Engineer: The target is FosB, a metallothiol transferase that inactivates the antibiotic fosfomycin. Its site consists mostly of loops, with a little helix and strand, and faces helices 1 and 3 of a 70-residue minibinder.

Target sequence: MIKGLYEAHLPVSDLQQSIIFYEKLGLELAYVQQQLAFFWIVKGQSWIGLWECKEAQLDYHPSIRHLAFKIDEDDVGRVKQWLQSIGIEIRTAFGFTPSQQPLVLPNYPHAHAAIYFADPDGNSIELITPLRLDVAEEFPMMSLATWYNRDK

Starting binder: MTQEERFELFRSLNSQAWEVLKAPNLDVAEAERLLVEFDALAKATPDPLDKEDVRQVAAEFQAFYERRRQ

A model of the two together, with the target as the first chain:
Amino acid sequence: MIKGLYEAHLPVSDLQQSIIFYEKLGLELAYVQQQLAFFWIVKGQSWIGLWECKEAQLDYHPSIRHLAFKIDEDDVGRVKQWLQSIGIEIRTAFGFTPSQQPLVLPNYPHAHAAIYFADPDGNSIELITPLRLDVAEEFPMMSLATWYNRDK
Amino acid sequence: MTQEERFELFRSLNSQAWEVLKAPNLDVAEAERLLVEFDALAKATPDPLDKEDVRQVAAEFQAFYERRRQ
């Protein structure tokens, strides 16, 4: 019955500031109302709602203030440069500095490549793709550079 | 402790945890010490994203350690 995720939401403190941020990510503004804006992730199929509220100061927890957007595996090698080109700072994530990202995550049964930043309110944003690879054993989180050189 | 010092400690604890997991004999006392150190680092970390990064790594280490232990 369920066919996919259509809608998710994030709290923001300044809607206009957040609209500028998510437009920089290349998302298309779909709908604006008094205290909310919707951005297409995939036009006509899924979107995120940005809700202007004082609750944007709630303590972070990954279940309420985190979203991961899918990217193409073919774009993993250029995503860092792209983020820098649009003026988005990569955050240190899991102790790995911006220069050490993208990371490879041990999300069994597949490795995933991911890169991390925050929106203006400290909501955690992740760009992620599974890597097409059979993972035979558990491995530690590492940089993408280390991942490509791990068999050498 | 500065933000940079916390990141260095985090990377050090990660490295130590991996050494415990890859050792042929599981050092239970060292694993339990590292879990305490991860918890202390998380509590000492003011940035909420950095704090949850520490907690996630600690939870993954604990899961690996519990599997090895059995």

Analyst: Every structure and every effect on binding discussed here is computed rather than measured. Each variant is compared with the parent, meaning the best design so far.

Engineer: What does R11Y do in binder helix 1?

Analyst: It is predicted to diminish binding. The parent's arginine lies against target G95 and hydrogen-bonds to its backbone. The tyrosine variant has no reliable pose, so its contacts are unknown, but a rigid ring may be unable to reproduce that bond.

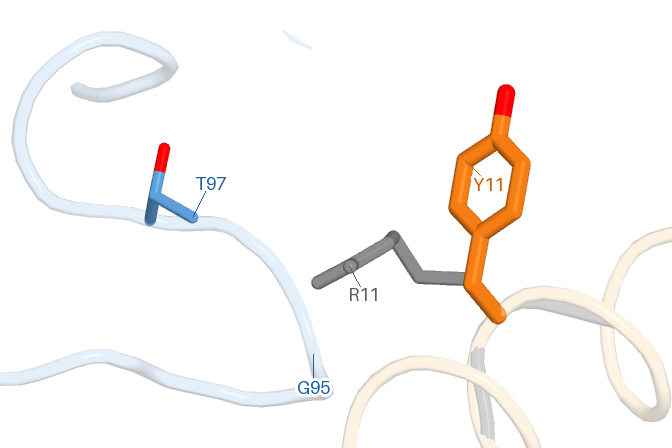
R11Y overlaid on the parent's pose near target G95 and T97, with the old side chain gray, the new one orange and target residues blue. Only one of the repeated predictions is pictured each time, with dashes for its possible hydrogen bonds; only those that persist from model to model count as bonds in the text.

Engineer: And E52A, in helix 3?

Analyst: Predicted affinity increases, and this variant becomes the parent. Glutamate touches target Y60 and P62, whereas alanine keeps only Y60. A small nonpolar group may suit these rings better than a charge that prefers to stay in water.

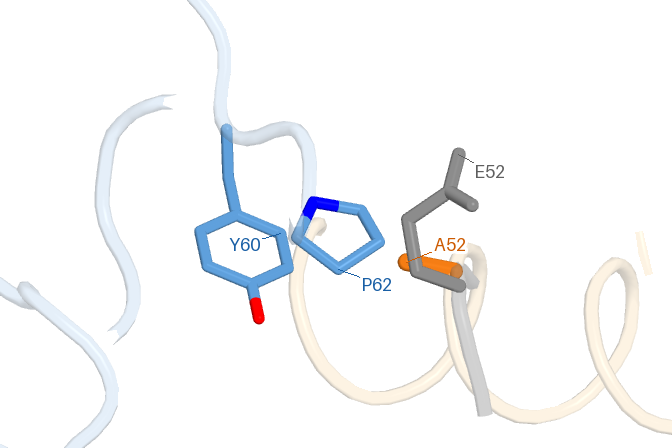
E52A beside target Y60 and P62.

Engineer: How does alanine fare next door, as D53A?

Analyst: It is computed to be strongly unfavorable. Binder D53 forms a salt bridge with target R91, hydrogen-bonds to the backbone of target F94 and rests against that residue. Alanine can supply neither polar interaction, which may be why the variant cannot be placed with confidence.

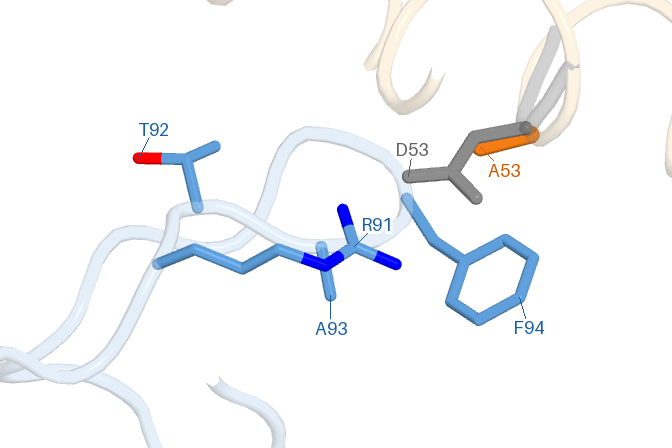
D53A laid onto the parent's pose, with target R91, T92, A93 and F94.

Engineer: What about R11L?

Analyst: That variant is a much poorer predicted binder, and its position on the target is uncertain. Leucine offers hydrocarbon surface, as arginine's stem does, but its side chain cannot donate a hydrogen bond to the backbone of target G95.

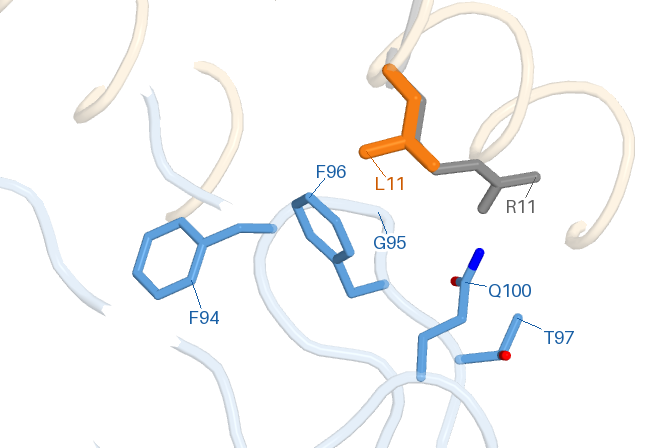
R11L superimposed on the parent's pose, near target F94 through T97 and Q100.

Engineer: And R11F?

Analyst: Predicted affinity decreases sharply, again without a dependable pose. Phenylalanine also lacks a donor for target G95. Together with tyrosine and leucine, it suggests that bulk cannot replace arginine's long reach and charged, hydrogen-bonding tip.

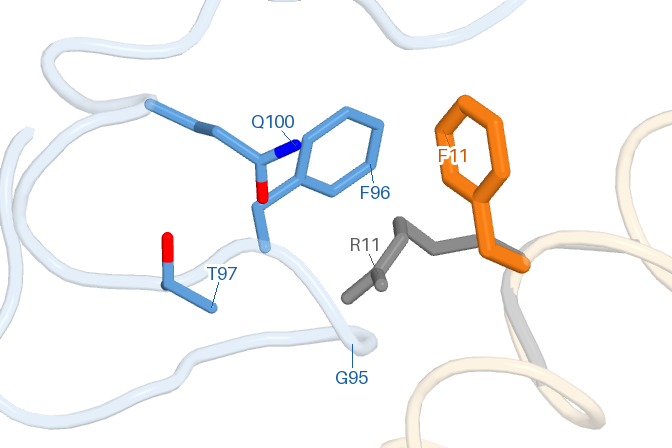
R11F set on the parent's pose beside target G95, F96, T97 and Q100.

Engineer: What happens with F7N, a turn earlier in helix 1?

Analyst: It is predicted to boost binding greatly, and joins E52A in the parent. Phenylalanine contacts target T92 and G95, while asparagine touches only G95. Meanwhile, binder R11 gains contact with target F96 and a hydrogen bond to target Q100. The smaller residue plausibly lets the helix settle against the loop so that the arginine engages more fully.

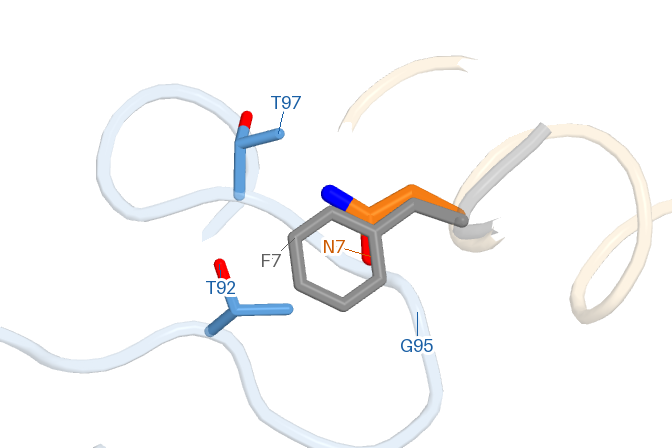
F7N with target T92, G95 and T97.

Engineer: How does F10L compare, on the same helix?

Analyst: It is computed to be highly unfavorable. Leucine still meets target F94 and G95, as phenylalanine does, but binder R11 loses its hydrogen bond to target Q100. The broad ring may hold the helix and loop in an arrangement that leucine cannot maintain, even with the same partners.

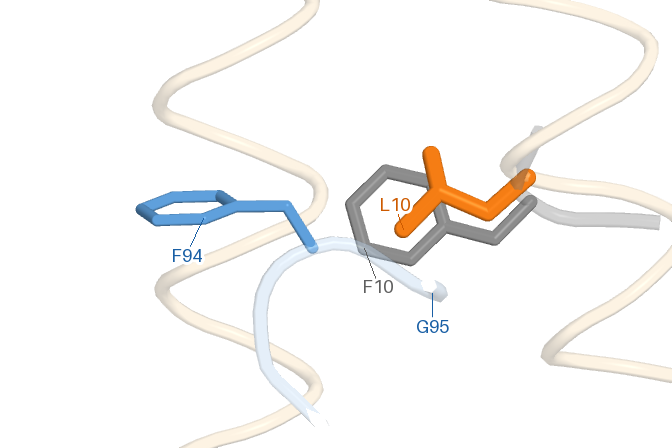
F10L against target F94 and G95.

Engineer: What comes of N7R?

Analyst: Predicted affinity decreases substantially. Arginine exchanges asparagine's contact with target G95 for packing and a hydrogen bond at target T92. Phenylalanine also reaches T92, and both fare much worse than asparagine, so a large residue here may cost more in fit than that contact repays.

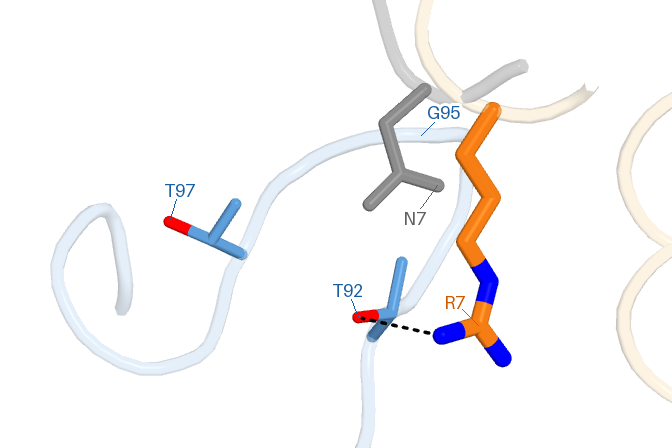
N7R near target T92, G95 and T97.

Engineer: Suppose N14Q and W18F come together, farther along helix 1?

Analyst: The variant is a better predicted binder, and both edits carry forward. Binder N14 only grazes target M141, while glutamine, one carbon longer, hydrogen-bonds to the backbone of target F94. Binder F18 keeps tryptophan's contacts with target E138, F139 and P140. The new bond is a plausible contributor, but neither edit can be credited separately.

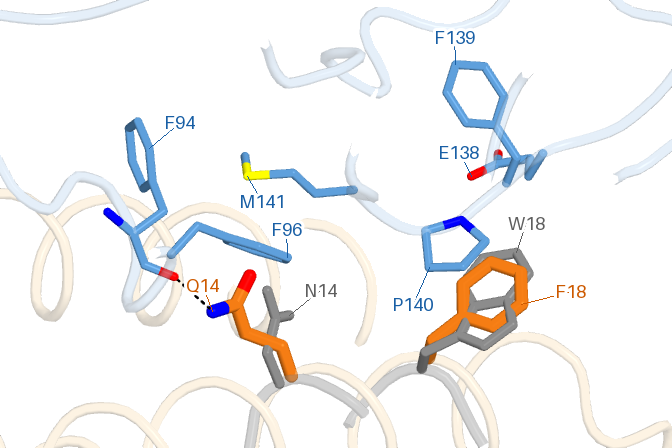
N14Q and W18F with target F94, F96 and E138 through M141.

Engineer: And Q14Y with F18N at those same positions?

Analyst: That pair is predicted to diminish binding. Tyrosine gives up the bond to target F94, instead lying against target P140 and M141 and bonding to the M141 backbone. Asparagine scarcely reaches P140, where phenylalanine covers target E138 through P140. Either the redirected bond or the missing ring could be responsible.

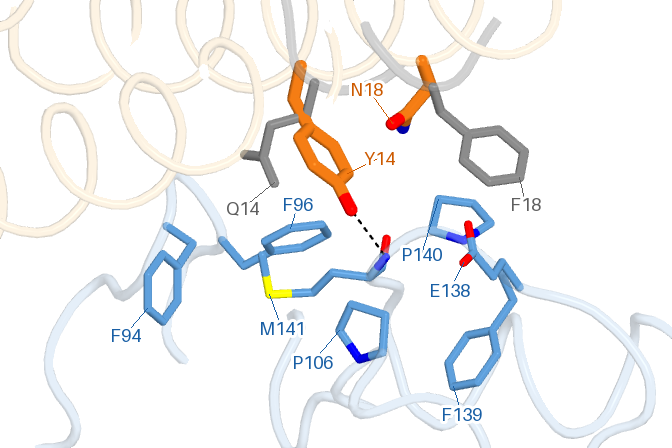
Q14Y and F18N among target F94, F96 and E138 through M141.

Engineer: What about R11M in helix 1 with L49V in helix 3?

Analyst: The combination is computed to be very unfavorable, and yields no trustworthy pose. Methionine cannot make arginine's hydrogen bonds to target G95 and Q100. Binder L49 nestles against target Y60, R91 and S124, which the shorter valine may struggle to reach. Their shares of the loss are unresolved.

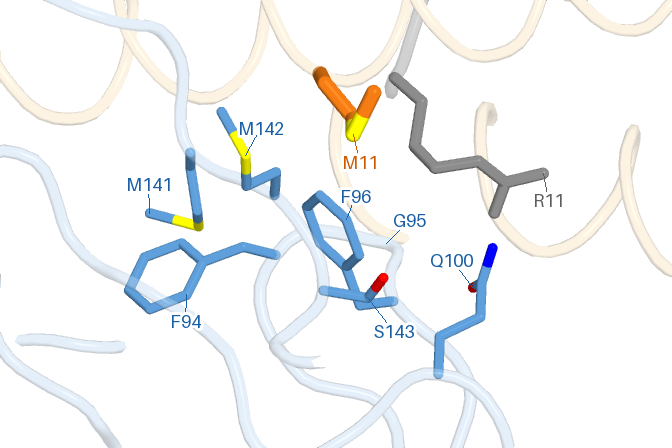
R11M with nearby target residues including F94, G95, F96 and Q100.

Engineer: How does D53Y turn out?

Analyst: It gives a far poorer predicted binder. Tyrosine touches target A93 and F94 and hydrogen-bonds to target S124, but loses aspartate's salt bridge to target R91 and its bond to the F94 backbone. Binder D47 and D50 now pair with R91, apparently without compensating. The acid's exact placement seems to matter.

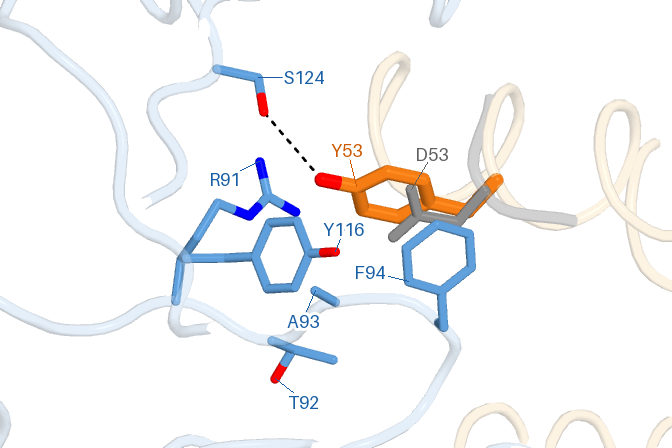
D53Y amid target R91 through F94, Y116 and S124.

Engineer: What is the result for N7H plus L49E?

Analyst: Predicted affinity decreases steeply, and the binder's placement is too uncertain to assign contacts. Histidine is bulkier than the asparagine beside target G95, and glutamate puts a charge where leucine meets target Y60, R91 and S124. Either could hurt, even with the positive R91 nearby.

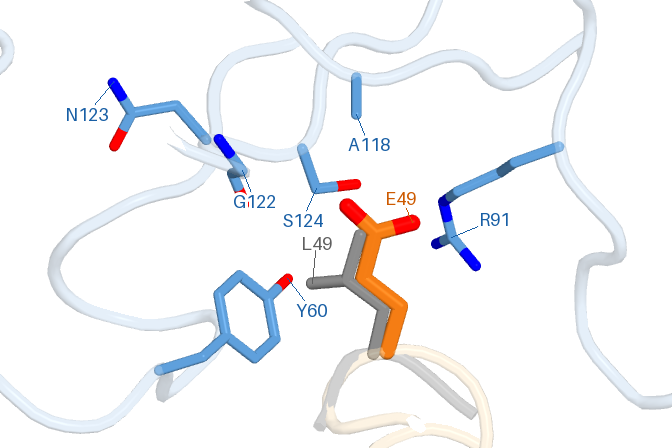
L49E overlaid on the parent's pose, near target Y60, R91, A118 and S124.

Engineer: And D50Y, in helix 3?

Analyst: It is computed to be roughly neutral, so the parent keeps D50. Aspartate only brushes target R91 and T92. Tyrosine settles against target T92 and G95, while binder L49 loses contact with target S124. The gain and loss may cancel.

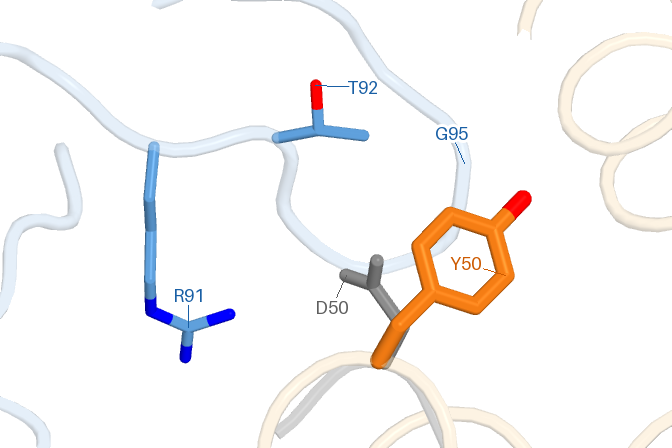
D50Y beside target R91, T92 and G95.

Engineer: What does F10L do when paired with Q14N?

Analyst: Together they are predicted to diminish binding. Leucine retains target F94 but loses G95, and asparagine trades the bond to the F94 backbone for a faint touch on target M141. Binder D53 gains contact with target A93, seemingly too little to offset this. The contacts do not explain why the setback is milder than for F10L in its earlier parent.

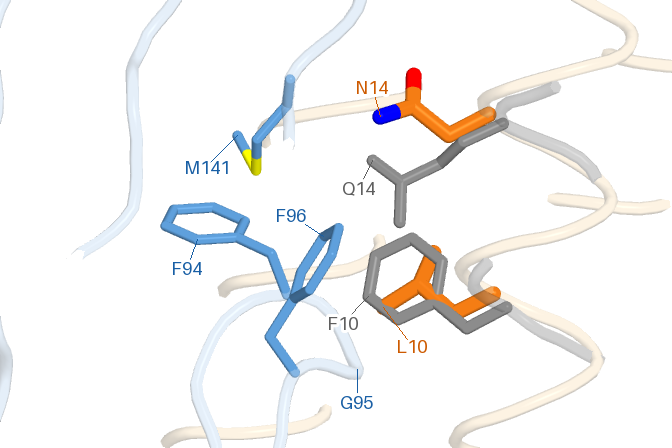
F10L and Q14N with target F94, G95, F96 and M141.

Engineer: How about N7G with D53E?

Analyst: This variant is a poorer predicted binder. Glycine keeps hardly any of asparagine's contact with target G95. Glutamate preserves the salt bridge to target R91 and both interactions with target F94, and adds contact with A93. Glycine may loosen the helix, or the longer acid may fit less comfortably, but the pairing leaves that open.

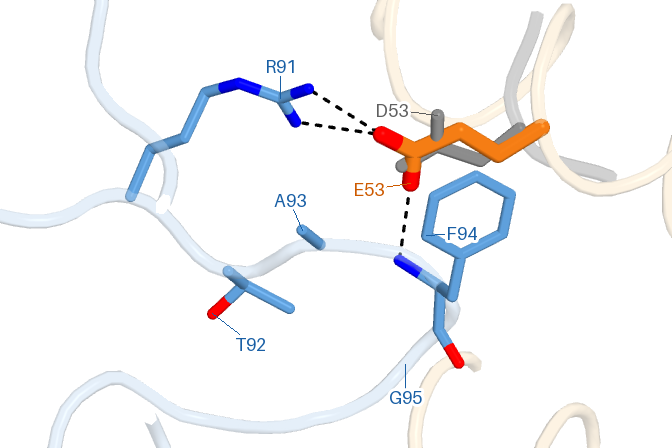
D53E alongside target R91 through G95.

Engineer: Which design comes out best overall?

Analyst: The one carrying F7N, N14Q, W18F and E52A. It is a far better predicted binder than the start, with a confidently modelled interface.

Its sequence is: MTQEERNELFRSLQSQAFEVLKAPNLDVAEAERLLVEFDALAKATPDPLDKADVRQVAAEFQAFYERRRQ

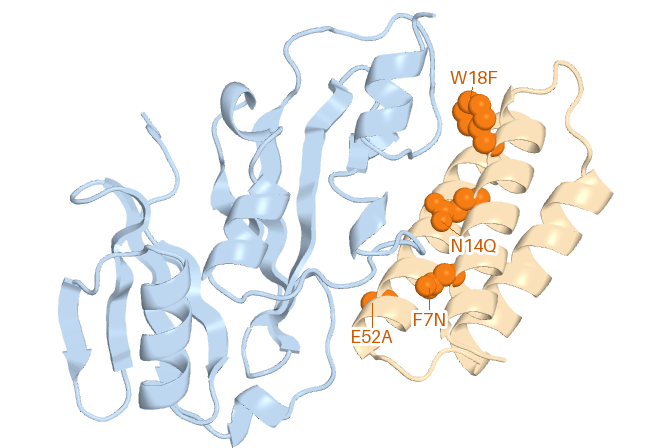
The whole final complex, with the target pale blue, the binder pale orange and side chains that differ from the start as orange spheres.

Engineer: So what does this target want from a binder?

Analyst: The predictions favor gripping the target loop around F94 and G95 through both its backbone and its nonpolar surface. On binder helix 3, that means aspartate at 53, pairing with target R91 and bonding to the F94 backbone, while binder Q56 and V57 rest against F94. Leucine at 49 and a small alanine at 52 cover target Y60.

On helix 1, they favor arginine at 11 to bond with target G95 and Q100, phenylalanine at 10 against the loop, and a compact asparagine at 7. Glutamine at 14 and phenylalanine at 18 are favored as a pair, one reaching the F94 backbone and the other covering target E138 through P140.

They argue against bulk at binder position 7, hydrophobic or aromatic replacements at 11, leucine at 10 and losing the acid at 53. New contacts elsewhere are not expected to make up for giving up the bonds to that central loop.